The target is a DNA-binding SARP family transcriptional activator from Actinomycetes, possibly a single domain of it: MESGDRPAMRVVLLGGFRLLAGDEQVTVSGGSERLLSFVALSGQAVPRTLMAGRLWPDRPERRAYASLRSALARLEDAGRRALDIAAGEVRLSQDARVDVEEARALARRVLDPGLATPARDLSADSVETLSVDLLPGWYDDWAVQEAEEWHQLRLHALEALADDFVAAGRFADAVAAAGVAVRAEPLRESSHAALIRAHLAEGNQAEALRDYERYEQLLEAEMGLRPTALVSDLVAGLRAVAQP

The starting design is a 93-residue helical minibinder: DEELEFLQAALFFEFMYREYRRLLREGRGGDADLDRLYEEARARFQDELPPAQFDRFMDRVRRLLADRDTRFARELYRRRRSLLDNYEEAARR

Here is the predicted structure of the unmutated complex.
């Protein structure tokens, strides 16, 4: 590695933890992954006492703080470069970037009611970004909370993006976007509505009805519930013909 | 009417999620603790839900808890969230 310019650090949290120095993935311990992920998700400077309490919630405050001191002392060089560690607080280095912050910004632009979705955001790359879970398999309360907030945000964004694709006449992209949302949350009715609308806009009545019936069957099997008018109205004429 | 059924389902899964998380915070979650949780759910909801629907919800929770996988908390939360969102969206109409 050249010592003249330090590589930019990226904390990757979508799809699982990775740390990049420039283009190179660098390995850190599981303890360092947790610490880096917590700071990266915070988006601001975090007081050490708050950080310690969140990372070691089952320990008394004094022991949690000692655990944090030990974890900071054991940080690998790459981890240290991603952080700005001060006496009372820890923050992400100014030179580090977090993929989920870029993904959140994309979602918020798509969902902004005052703006048409920018042309660059109306793309397969946007669908791909919105397709990925935050820290899948992680079980810390703070990580689960952040993952669920991202999950809800990206589902709303995928549904809106699917409708944007329909309005642009890009029906294959609309089906792909809504399809991601349906697969991510098969019981979420508004995602099915977006997929059905995309199929209907394309003139593909068979696929719209097939998705409705799949949702109906899944909902009955899992919950003993029936679809609401949100989706049943979309296919009402098609169902009437199919049932002589 | 379908809207209200989604709300009822969401309330059931919210209860299960909340109470199971309480058990885990207390360092509990063994078979005896889960049996008590199931009986509490029965006491809370059996008269408020159709019997077949209650049994279906309980069976789903039992399957989610069978592996004692911490991923189950995320799945249970997402199930509750989807059901609540379905209710809220339908009620807006």
């Amino acid at each position: 590695m050249e010592s003249g310019d330090r590589p930019a650090m990226r904390v990757v949290l979508l799809g699982g933890f990775r740390l990049l120095a420039g283009d190179e993935q660098v390995t850190v311990s599981g303890g360092s992954e947790r610490l880096l992920s917590f700071v990266a998700l915070s988006g601001q400077a975090v007081p050490r006492t708050l950080m310690a309490g969140r990372l070691w919630p089952d320990r008394p405050e004094r022991r949690a703080y000692a655990s944090l001191r030990s974890a900071l002392a054991r940080l690998e060089d790459a981890g240290r470069r991603a952080l700005d560690i001060a006496a009372g607080e820890v923050r992400l280095s100014q030179d580090a970037r977090v993929d989920v912050e870029e993904a959140r910004a994309l979602a918020r632009r798509v969902l902004d009611p005052g703006l048409a979705t920018p042309a660059r955001d109306l793309s397969a790359d946007s669908v791909e970004t919105l397709s990925v879970d935050l820290l899948p398999g992680w079980y810390d309360d703070w990580a689960v909370q952040e993952a669920e907030e991202w999950h809800q945000l990206r589902l709303h964004a995928l549904e809106a993006l699917a409708d944007d694709f329909v309005a642009a006449g890009r029906f294959a992209d609309a089906v792909a976007a809504a399809g991601v949302a349906v697969r991510a949350e098969p019981l979420r009715e508004s995602s099915h509505a977006a997929l059905i609308r995309a199929h209907l806009a394309e003139g593909n009545q068979a696929e719209a009805l097939r998705d409705y019936e799949r949702y109906e069957q899944l909902l009955e099997a899992e919950m003993g519930l029936r679809p609401t008018a949100l989706v049943s109205d979309l296919v009402a004429g098609l169902r009437a013909v199919a049932q002589p | 009417d379908e809207e209200l059924e989604f709300l009822q389902a969401a309330l059931f899964f919210e209860f299960m999620y909340r109470e199971y998380r309480r058990l885990l915070r207390e360092g509990r979650g063994g078979d005896a603790d889960l049996d008590r949780l199931y009986e509490e759910a029965r006491a809370r909801f059996q008269d408020e839900l159709p019997p077949a629907q209650f049994d279906r919800f309980m069976d789903r929770v039992r399957r989610l808890l069978a592996d004692r996988d911490t991923r189950f908390a995320r799945e249970l939360y997402r199930r509750r969230r989807s059901l609540l969102d379905n209710y809220e969206e339908a009620a807006r109409r």

The site spans a helical face around Glu148, the segment from Glu185 to Ser190, and a helix end and loop from Leu219 to Thr228. Residues numbered above 93 are the target's, and all substitutions are in the binder. All structures and outcomes here come from computation, with no affinity measured. Each step is compared with the baseline, the best design so far.

What does E2I + E5D + R71P do to the starting design? It gives a large predicted gain and becomes the baseline. In helix 1, Glu2 only grazed the target's loop, whereas Ile2 packs on Thr228, plausibly a better use of nonpolar surface. Asp5 draws back from Leu225, and Pro71, in a binder loop, has no steady contact. Salt bridges to Asp133 and Asp141 disappear. No single substitution can be credited.

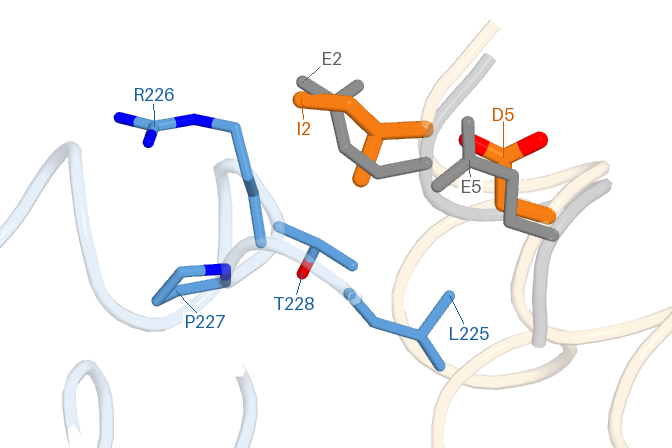
E2I and E5D beside Leu225 to Thr228, with old side chains gray, new ones orange and target residues blue. Each close-up shows one of several predicted models, with close polar atoms joined by dashes; the description keeps to bonds found in a majority of the models.

How does I2V + R93V fare? It is predicted to impair binding. The smaller Val2 still packs on Thr228, while Val93, at the binder's end, gives up arginine's salt bridge to Asp233. Either could be responsible.

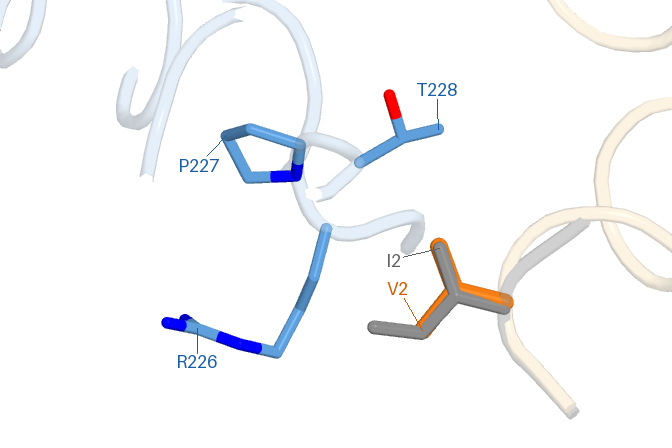
I2V near Arg226, Pro227 and Thr228.

What follows from Y77S + D85F in helix 4? The result is a predicted loss. Ser77 lacks the ring that lay against Glu148. Phe85 packs on His156 and Arg188 but cannot keep aspartate's salt bridge to Arg188. The new packing apparently fails to compensate.

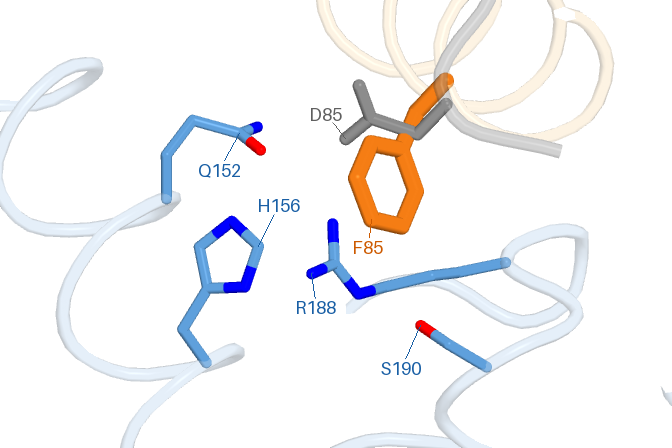
D85F among Gln152, His156, Arg188 and Ser190.

What about R60H + R79W + R93W? The set is predicted to be tolerated, and the baseline stays. His60, in helix 3, trades a salt bridge to Glu222 for hydrogen bonds. In helix 4, Trp79 rests on Met223 where arginine rested on Leu187. Trp93 replaces the Asp233 salt bridge with a hydrogen bond and packing on Ala229, Leu230 and Asp233. Gains and losses may cancel.

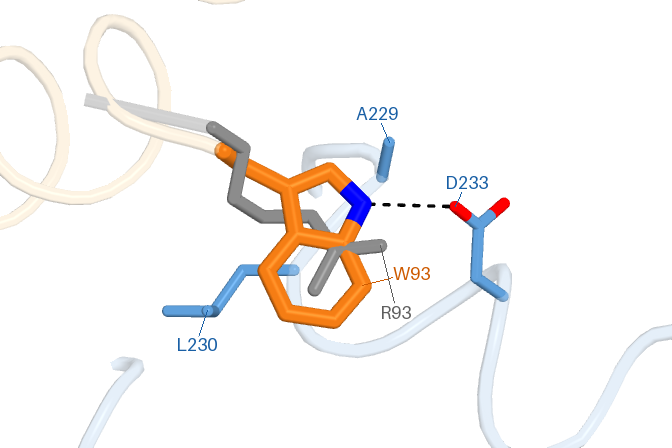
R93W beside Ala229, Leu230 and Asp233.

Where does F57I + R93Q lead? It is predicted to improve binding and is carried forward. Ile57, in helix 3, packs on Met223 as phenylalanine did. Gln93 leaves Asp233 for Leu230, so that salt bridge seems dispensable. Arg56 now reaches Ala221 and Arg79 pairs with Glu222, suggesting a better fit around this helix end.

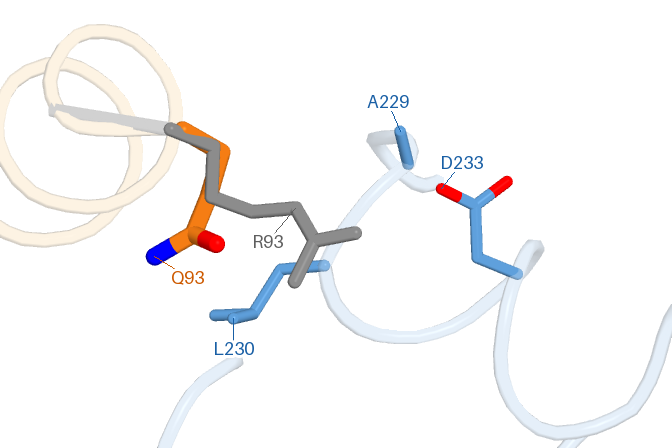
R93Q with Ala229, Leu230 and Asp233.

What is the effect of F6Y + R60N + R79Q? A large loss is predicted. Phe6, in helix 1, lay against Leu219, Leu225 and Thr228. Tyr6 adds a hydrogen bond to the Arg226 backbone but loses Leu219. Asn60 and Gln79 both forfeit salt bridges to Glu222, and Gln79 also leaves Leu187. The new hydrogen bond seems a poor exchange for all this.

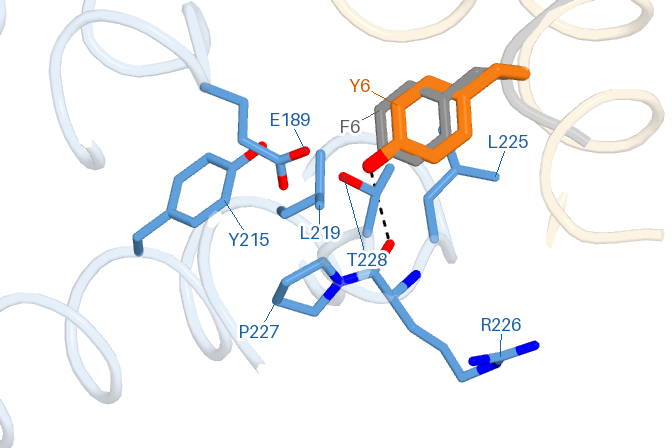
F6Y amid Tyr215, Leu219, Leu225, Arg226 and Thr228.

How does I2V + R78H compare? It is predicted to be damaging. Val2 keeps its Thr228 contact. In helix 4, Arg78 formed salt bridges to both Glu148 and Glu185, whereas the shorter, mostly neutral histidine makes neither, though it hydrogen bonds to His151. Lost charge pairing is a likely cause, but I2V has now appeared in two losses and may contribute.

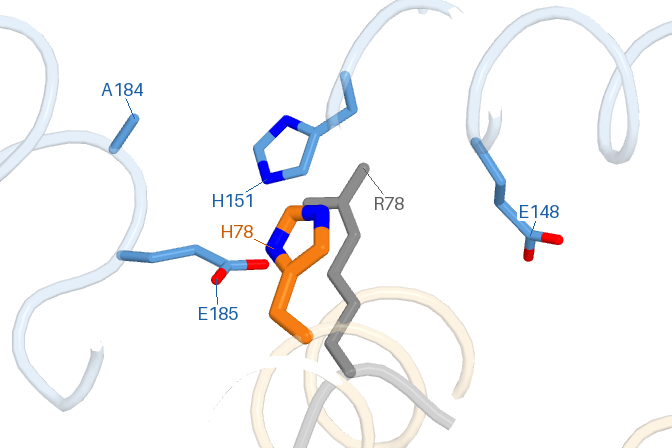
R78H near Glu148, His151 and Glu185.

What does R60W do alone? It is predicted to be advantageous and joins the baseline. The salt bridge to Glu222 goes, but the broad indole ring packs on both Glu222 and Met223, and Arg56 gains contact with Met223 and Gly224. Covering this surface appears to be worth more than a charge pair at position 60.

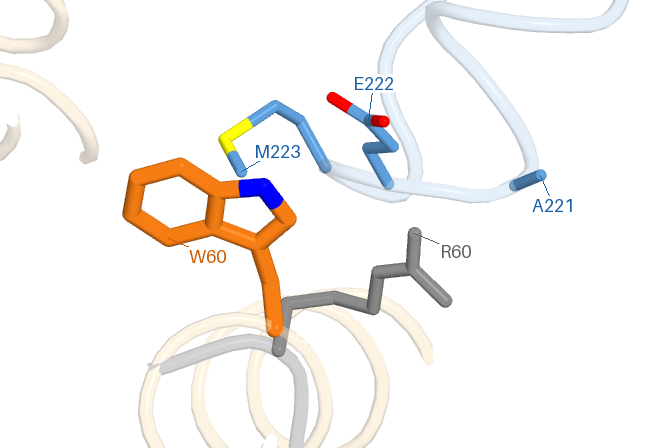
R60W against Ala221, Glu222 and Met223.

What happens with R56E + L83E + D85A? Predicted binding is severely impaired, and no reliable pose emerges. Arg56, in helix 3, held Glu220 by a salt bridge and a backbone hydrogen bond, and glutamate would probably repel it. Glu83 puts a charge near the nonpolar Met223 and Leu225, while Ala85 cannot pair with Arg188. Any of these could contribute.

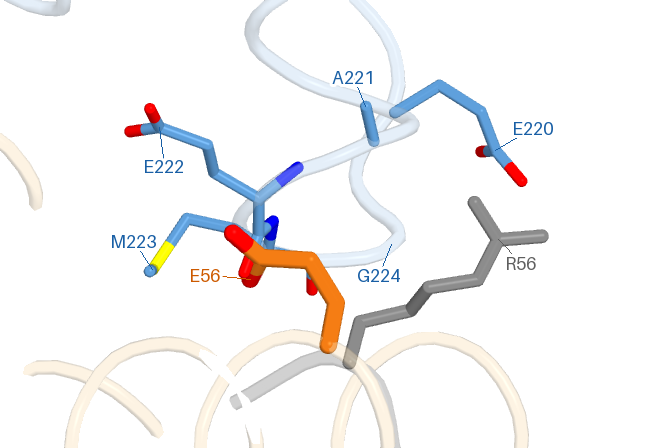
R56E laid onto the earlier design's pose, beside Glu220 to Gly224.

What comes of F6N + R42V + T70Q? This is a large predicted loss, with the binder's placement left uncertain. Neither Arg42 in helix 2 nor the loop residue Thr70 had a steady target contact. Suspicion therefore falls on small, polar Asn6, a poor substitute for a ring against Leu219 and Leu225, although effects on the binder's fold remain possible.

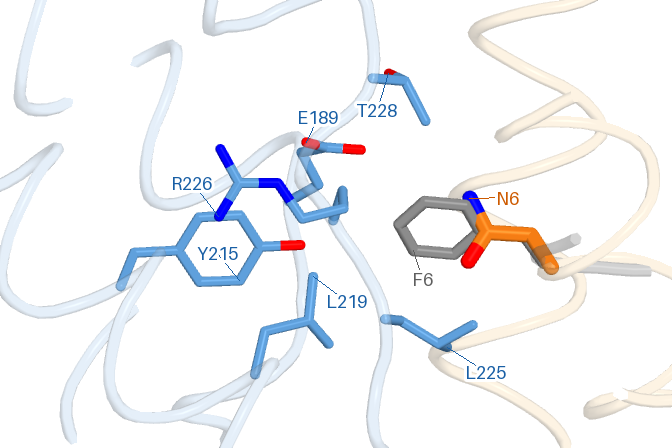
F6N near Tyr215, Leu219, Leu225 and Thr228.

How is W60N + E75R received? It is predicted to be very damaging, and the model finds no convincing pose. Asparagine is too small to reproduce tryptophan's cover of Glu222 and Met223. Glu75, in helix 4, had no steady target contact, but reversing its charge among neighbouring arginines could also matter.

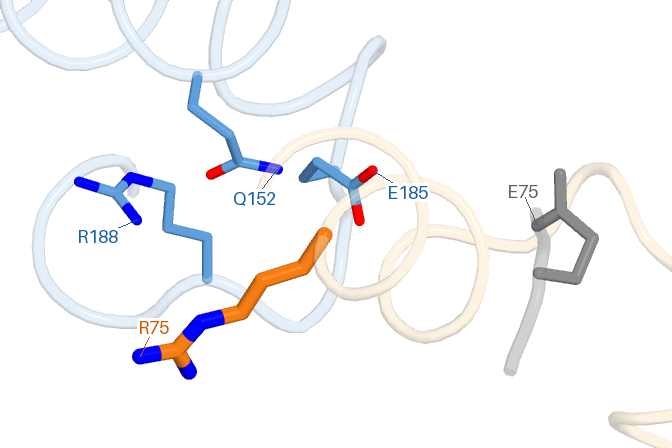
E75R laid onto the earlier design's pose, with Gln152, Glu185 and Arg188.

What does Q53I + Y77R + E89I bring? It brings a large predicted loss. Ile53, in helix 3, packs on Gly224 and Leu225, which glutamine only brushed, and Ile89, in helix 4, retains the Leu230 contact. Arg77, however, leaves Glu148 and merely skims Val144 and Gln145, while Arg78 stops packing on Glu148. The trouble may lie at that end of the site.

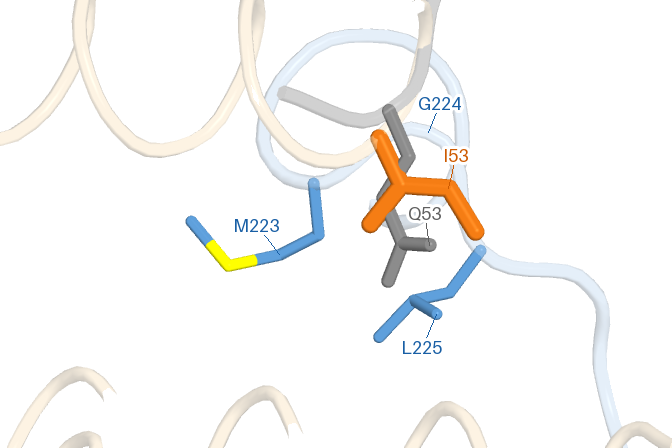
Q53I beside Met223, Gly224 and Leu225.

How about F45Y + R79N? The pair is predicted to impair binding greatly. Position 45, in helix 2, has no steady target contact with either ring. Arg79 packed on Leu187 and Met223 and paired with Glu222, but Asn79 scarcely reaches Leu187. Arg56 also loses some packing. Shortening residue 79 is the likelier cause.

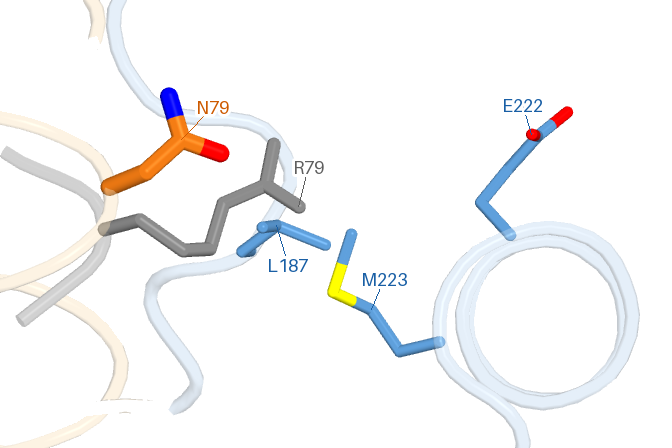
R79N near Leu187, Glu222 and Met223.

What does Y77R do by itself? The predicted loss is large, and no dependable pose remains. Arginine might seem a natural partner for Glu148, yet tyrosine's flat ring apparently suits it better. This substitution could suffice to explain the earlier loss with Q53I + Y77R + E89I.

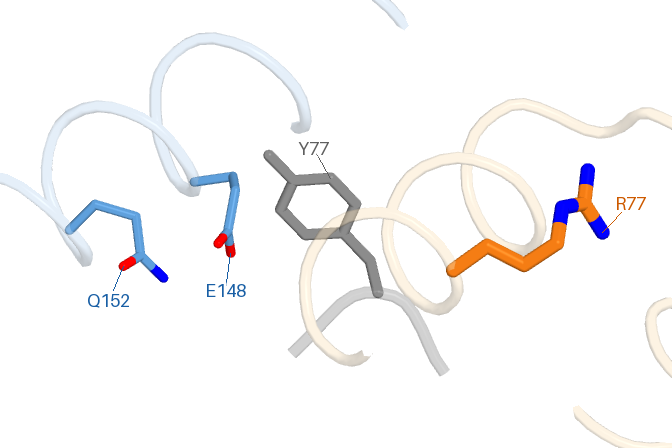
Y77R with Glu148 and Gln152.

Where does D5E + R56K + W60N leave the design? Predicted binding falls sharply. Glu5, like aspartate, hardly meets Leu225. Lys56 keeps the bonds to Glu220 but loses arginine's packing on Ala221, Met223 and Gly224. Asn60 hydrogen bonds to Glu222 and touches Met223, yet Arg79 loses its hold on Leu187, Glu222 and Met223. Keeping the charge at position 56 seems insufficient when the surrounding packing erodes.

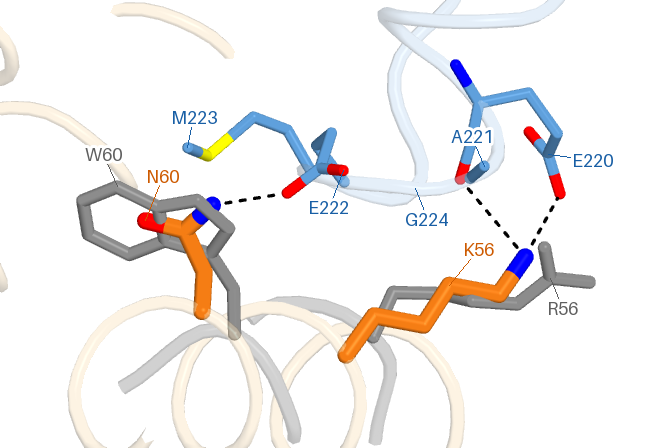
R56K and W60N along Glu220 to Gly224.

What results from A9M + R78H + R79K? It is predicted to be highly damaging. Met9, in helix 1, packs on Met223 and Leu225, beyond alanine's reach, but Arg56 and Ile57 lose Met223, perhaps through crowding. His78 replaces salt bridges to Glu148 and Glu185 with hydrogen bonds, and Lys79 retains only Leu187. Their individual effects cannot be separated.

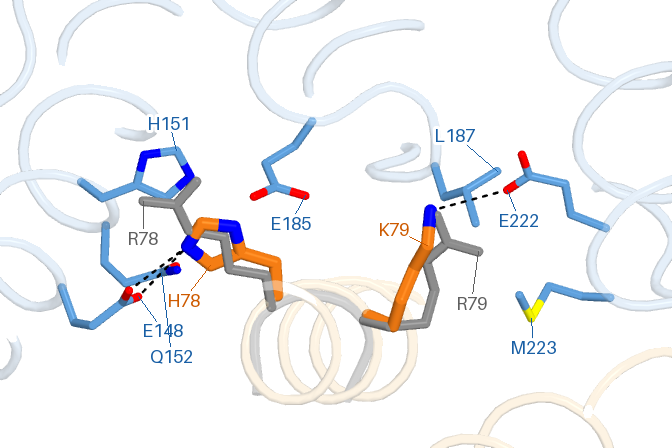
R78H and R79K among Glu148, His151, Glu185, Leu187, Glu222 and Met223.

The best design carries E2I + E5D + F57I + R60W + R71P + R93Q, with a confidently modelled interface and a large predicted gain over the start: DIELDFLQAALFFEFMYREYRRLLREGRGGDADLDRLYEEARARFQDELPPAQFDRIMDWVRRLLADRDTPFARELYRRRRSLLDNYEEAARQ

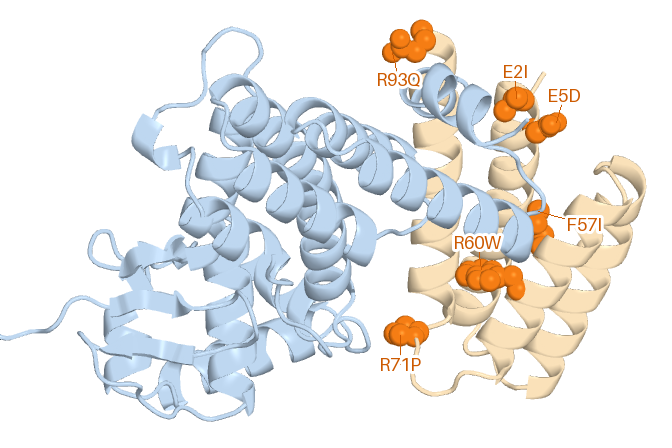
The final complex, target pale blue and binder pale orange, with side chains that differ from the start as orange spheres.

The predictions favor nonpolar cover for the target's Leu219, Met223, Leu225 and Thr228, supplied by the binder's Ile2, Phe6, Phe13, Ile57 and Trp60. They favor long, positive arginines at 56, 78 and 79, facing Glu220, the Glu148 and Glu185 pair, and Glu222 respectively. Tyr77 supplies a ring against Glu148, and Asp85 a negative charge for Arg188. Ser82 and Asn86 add hydrogen bonds around Glu185 to Glu189, though neither was varied.

Only Trp60 and Tyr77 are supported by single substitutions, and both outperform arginine beside a glutamate, so opposite charge alone is an unreliable guide. On the weaker evidence of combined substitutions, the predictions discourage more polar residues at 6, asparagine at 60, short side chains at 78 or 79, and a negative charge at 56.